User: My target is a UPF0033 domain-containing protein from Flammeovirga: MESPELKKLDCSSLNCPMPIVKIAKAIKTMEIGEQVEVVATDPAFKADVEAWIRKTGHKMISFVEEGKSKTTVIEKTK

My starting design is an 84-residue minibinder: SRRALIRRKLVSVFDKAVPRMSDDALLLYSILKDFLDKYARGDESVKSWSDAFVFEVYSEFLLFFGDLPDIKREFDRVKREFLN

How does it sit on the target?

Advisor: All the structures and binding outcomes here are computed predictions rather than measurements. The binder mainly uses two helices. On helix 2, its L28, L32 and F35 cover the target's nonpolar P17 and V21, while its I31 meets target W52 and its L27 lies against target K55. On helix 3, binder F53, E56, V57 and E60 surround target M18. E60 also forms salt bridges with target K22 and K25, and binder F64 rests on target A24, K25 and K28. From a loop, binder W49 reaches target P17.

User: Taking that design as the reference, does V57A improve binding?

Advisor: No, it is a predicted regression. Valine touches both P17 and M18 of the target, whereas alanine reaches only P17, probably leaving this patch less well filled. Binder E60 also loses its salt bridge to target K22, and new contacts elsewhere do not appear to compensate.

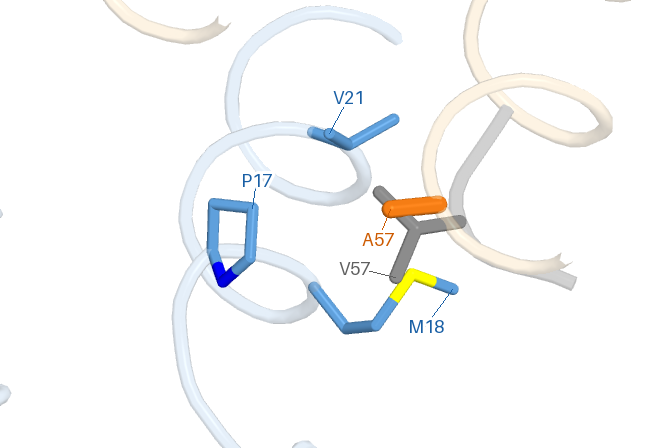
V57A beside target P17, M18 and V21, with the old side chain gray, the new one orange and target residues blue. Each close-up shows one of several predicted models, with close polar atoms joined by dashes; some don't hold up in repeat predictions, and the text doesn't count them.

User: My colleague thinks F53N binds more poorly than the reference. Is that true?

Advisor: No, predicted binding is comparable. The ring's contacts with target N15 and M18 disappear, and asparagine finds no lasting partner. Binder W49 now touches N15, which may offset the loss. The reference keeps F53.

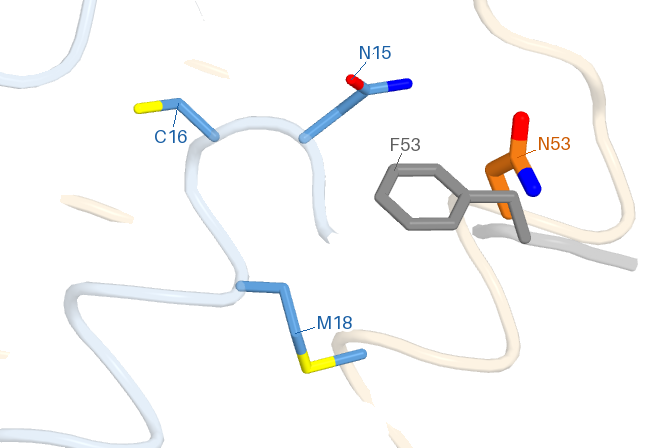
F53N with target N15, C16 and M18.

User: Is the F35M candidate worse than the reference?

Advisor: No, it is computed to be equivalent. Both side chains lie against target P17, suggesting that a flexible nonpolar chain can stand in for the ring. F35 stays.

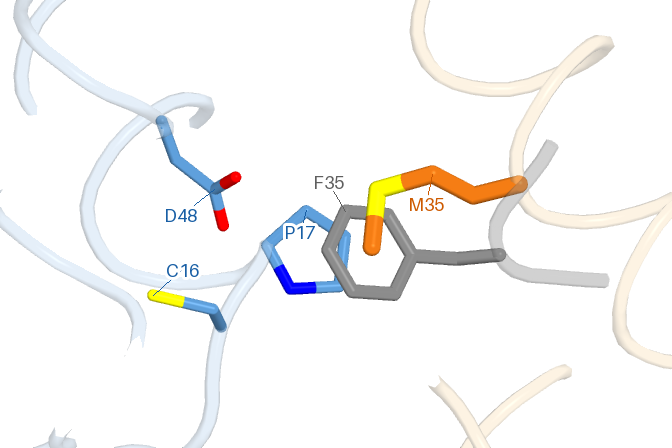
F35M with target C16, P17 and D48.

User: Does F64R sacrifice binding strength?

Advisor: Yes, a great deal in the prediction, so it is dropped. Phenylalanine covers target A24, K25 and K28, and its backbone hydrogen-bonds to K28. The arginine candidate has no reliable modeled placement, so its contacts cannot explain the loss, though repulsion from the two lysines is plausible.

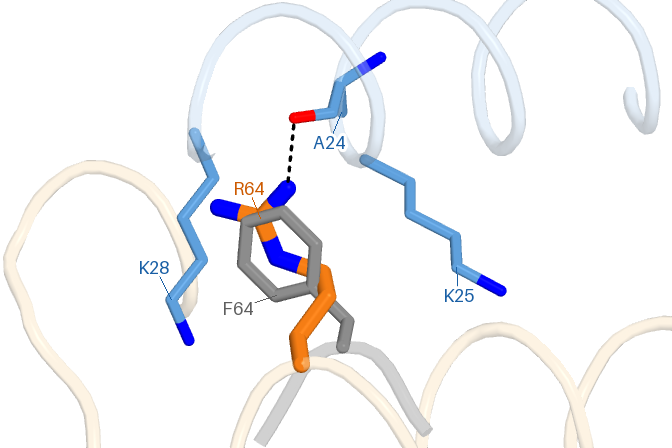
F64R with target A24, K25 and K28.

User: Does F53R represent an improvement?

Advisor: No, predicted binding weakens, and F53 stays. Where the ring lies on target N15 and M18, arginine cannot be placed with any certainty. Since asparagine is tolerated, the trouble is probably arginine's charge or length more than the missing ring.

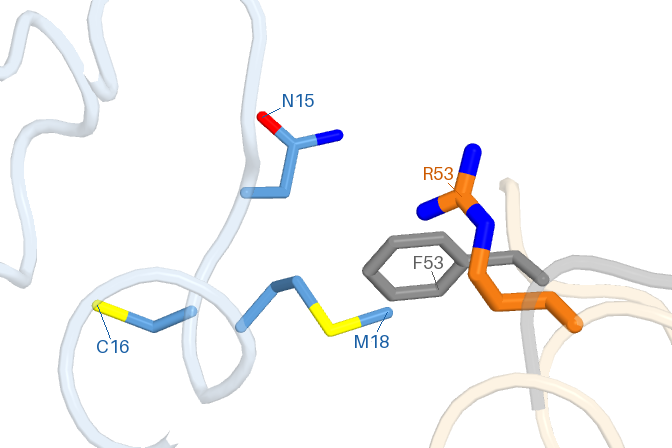
F53R with target N15, C16 and M18.

User: My colleague expects F64Y to bind more poorly. What is your opinion?

Advisor: It is predicted to bind more strongly, and becomes the reference. Tyrosine keeps the same contacts with target A24, K25 and K28, including the backbone hydrogen bond, so these do not explain the gain. Its hydroxyl may suit the polar surroundings of the lysines.

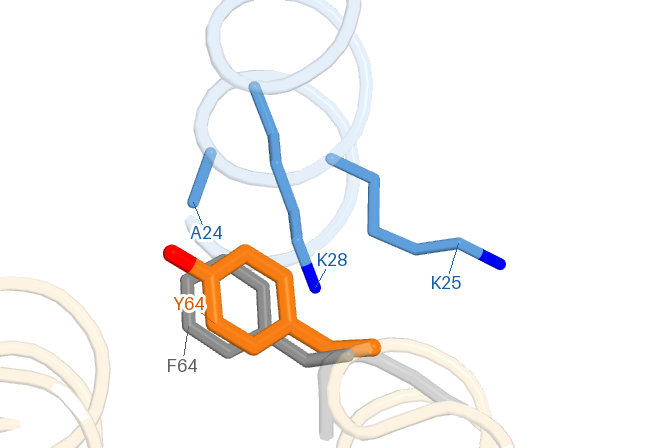
F64Y with target A24, K25 and K28.

User: Is W49Y worse at binding than this reference?

Advisor: No, it is predicted to be better, and is carried forward. In the binder's loop, tryptophan leans on target P17. Tyrosine instead touches target N15 and hydrogen-bonds to the backbone of target C16, which likely anchors the two loops together more precisely.

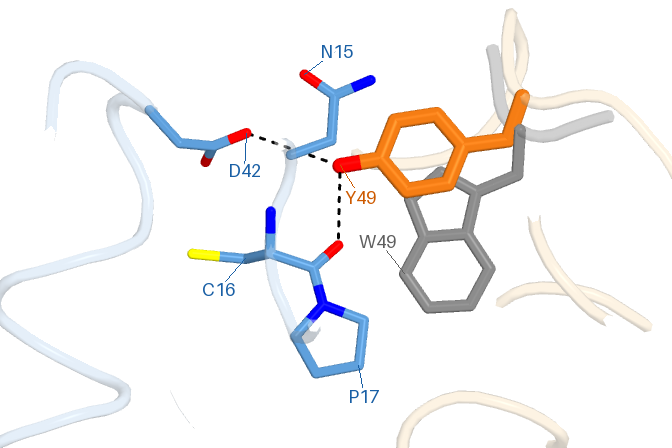
W49Y with target N15, C16, P17 and D42.

User: Does S30A cost any strength?

Advisor: No, computed strength is preserved. This helix 2 serine only grazes target K55, and alanine makes no consistent contact, so there seems little to lose. S30 is retained.

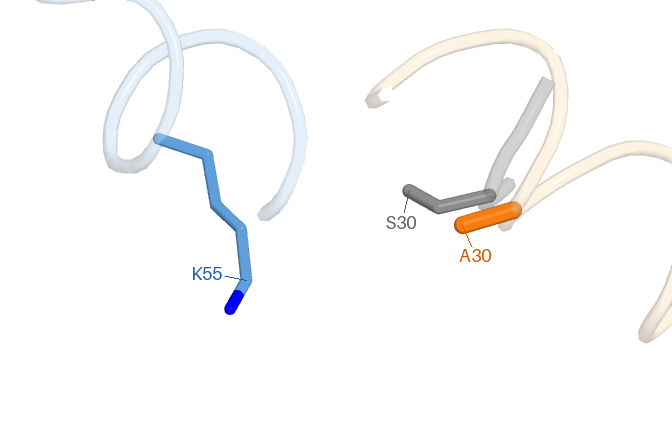
S30A with target K55.

User: Does D23R+L28T+L63D improve binding?

Advisor: Yes, the predicted improvement is large, and all three mutations enter the reference. On helix 2, D23 has no regular partner, while R23 hydrogen-bonds to the backbone of target K55. Binder L28 nestles against target I20, V21 and W52, whereas the smaller, polar T28 touches target A24 and hydrogen-bonds to W52. On helix 3, position 63 only brushes target K25 either way.

The unchanged binder D24 also gains contact with target T56 and a hydrogen bond to target H58. Helix 2 may be seating better through these polar bonds, but no single mutation can take the credit.

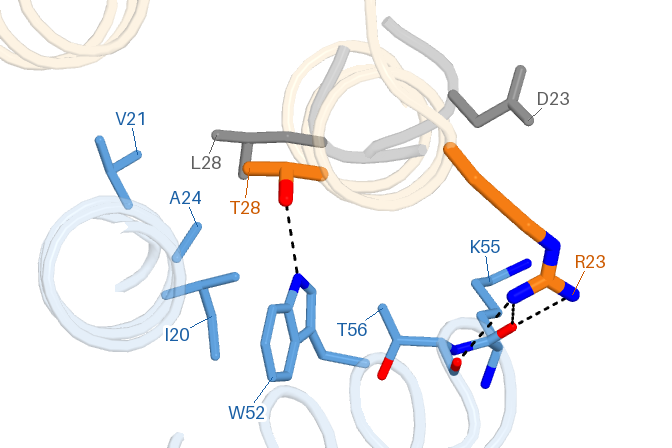
L28T and D23R with target I20, V21, A24, W52, K55 and T56.

User: Is L27F+E60R+Y64W a poorer binder, as my colleague suspects?

Advisor: Yes, the prediction agrees with your colleague, and none of these is kept. Binder F27 touches target K55 and T56 just as leucine does. Binder W64 keeps tyrosine's contacts and adds a hydrogen bond to the backbone of target A24. Binder R60 still meets target M18, but loses glutamate's contact with V21 and salt bridges to K22 and K25. Reversing the charge beside those target lysines is the likeliest cause, though this candidate does not isolate it.

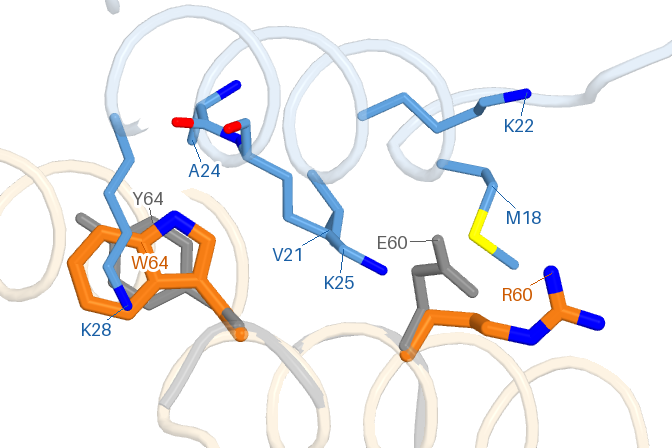
Y64W and E60R with target M18, V21, K22, A24, K25 and K28.

User: Is D24I worse than the reference?

Advisor: Yes, it is predicted to be far worse, so D24 stays. Isoleucine still touches target T56 but cannot make aspartate's hydrogen bond to target H58, and binder T28 loses contact with target A24. That polar link probably helps hold this part of helix 2 in place.

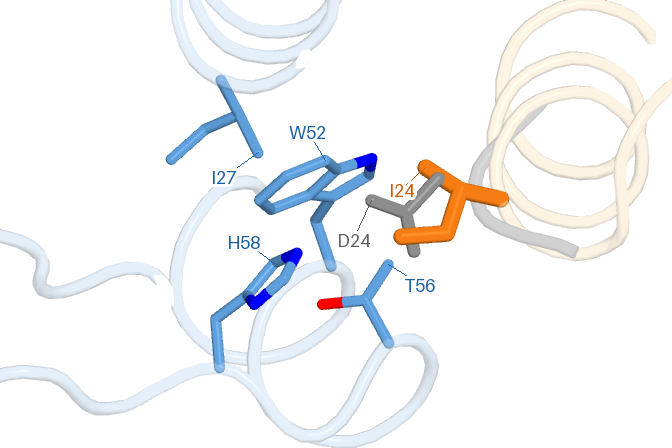
D24I with target I27, W52, T56 and H58.

User: Does D63E give up binding strength?

Advisor: No, modeled strength is about the same, and D63 stays. The longer glutamate turns a glancing contact with target K25 into a salt bridge. It may add little because binder E60 already pairs with that lysine.

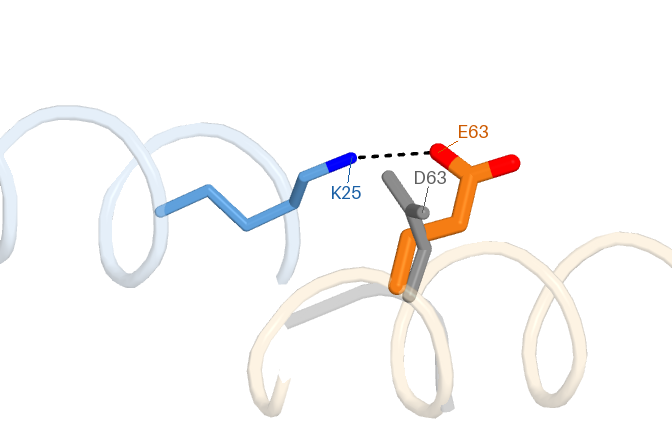
D63E with target K25.

User: Is L27A an improvement?

Advisor: Yes, a predicted improvement, and it joins the reference. Leucine lies against target K55 and T56, and alanine keeps only K55. Meanwhile binder R23 reaches T56 and binder D24 reaches target W52, so a smaller side chain may let its neighbors settle closer. The gain comes despite R23 nearing the like-charged target K78 and binder F53 leaving target M18.

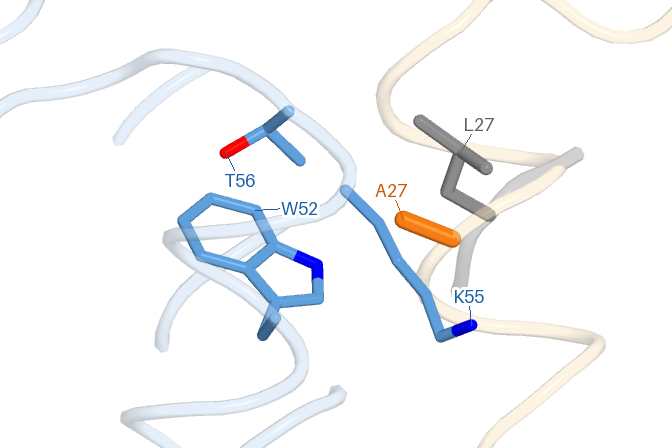
L27A with target W52, K55 and T56.

User: My colleague believes Y64L binds more poorly. Do you agree?

Advisor: No, expected binding is comparable, and Y64 stays. Leucine covers the same target A24, K25 and K28 and keeps the backbone hydrogen bond. In this reference, nonpolar bulk seems sufficient without an aromatic ring.

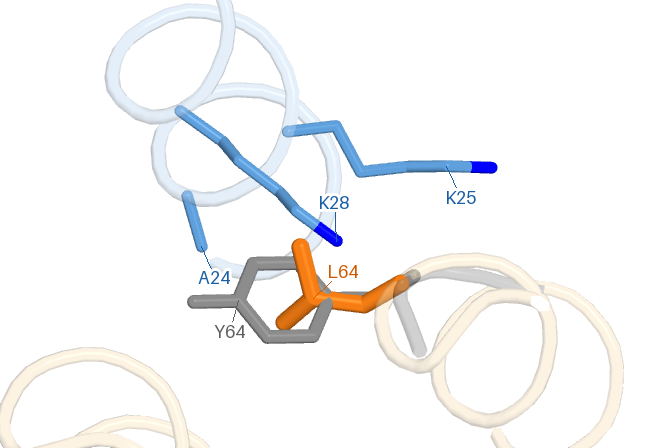
Y64L with target A24, K25 and K28.

User: Does S30D bind worse than the reference?

Advisor: No, the two are predicted to be equivalent, so S30 remains. Serine now rests against target K55, and aspartate adds a salt bridge to that contact. The cost of drawing charges away from water may cancel the benefit.

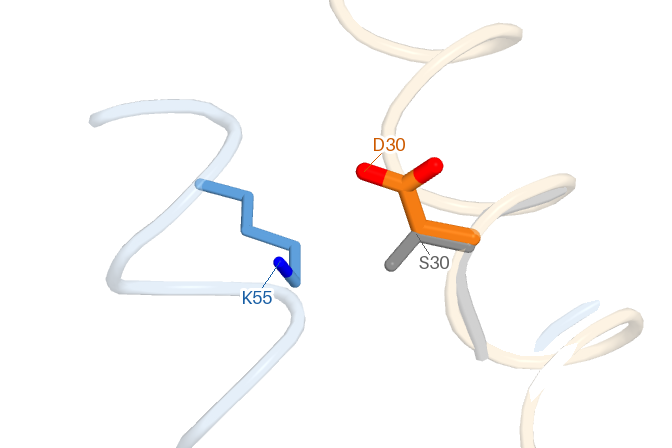
S30D with target K55.

User: Does R23L sacrifice strength?

Advisor: No, predicted strength holds, and the reference is unchanged. Leucine keeps arginine's contact with target T56 and removes the positive charge near target K78. This suggests that the charge at position 23 matters little on balance.

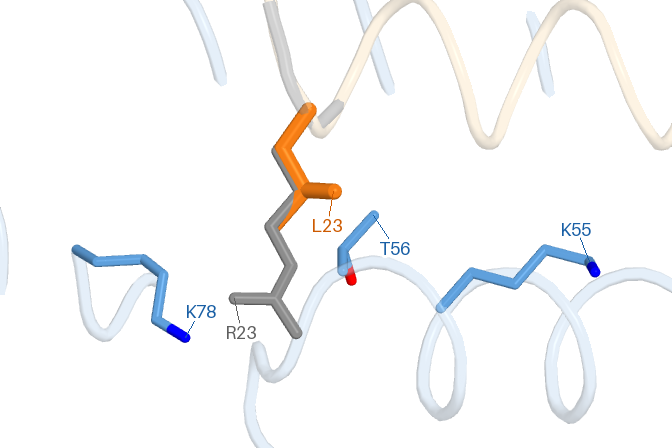
R23L with target K55, T56 and K78.

User: Which design comes out best overall?

Advisor: The one carrying D23R+L27A+L28T+W49Y+L63D+F64Y, which is predicted to bind far better than the start, with a confidently modeled interface. Its sequence is: SRRALIRRKLVSVFDKAVPRMSRDALATYSILKDFLDKYARGDESVKSYSDAFVFEVYSEFLDYFGDLPDIKREFDRVKREFLN

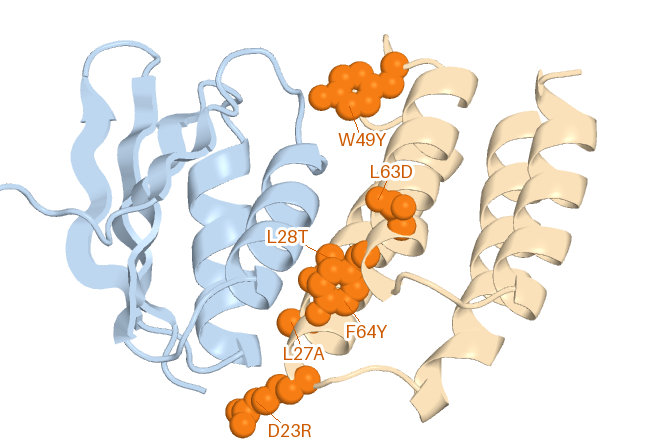
The whole final complex, with the target pale blue, the binder pale orange and side chains that differ from the start as orange spheres.

User: What does this target want from a binder?

Advisor: The predictions favor a nonpolar center flanked by well-placed hydrogen bonds. In the center, binder I31, L32, F35 and V57 cover target P17, M18, I20, V21 and W52. Methionine serves at 35, but alanine appears too small at 57. Around this, they favor binder D24 bonding to target H58 and binder Y49 bonding to target D42 and the C16 backbone, along with a small side chain at binder position 27. Binder T28, bonding to target W52, and binder E60, pairing with target K22 and K25, also look useful, though neither is varied alone.

Binder position 64 suits a bulky uncharged residue such as tyrosine or leucine. Positions 23, 30 and 63 tolerate some change, and added salt bridges at 30 or 63 bring no predicted gain. The things to avoid are replacing binder D24 with a nonpolar residue and putting arginine at 53, at 64 or probably at 60, the last two of which face the target's lysines.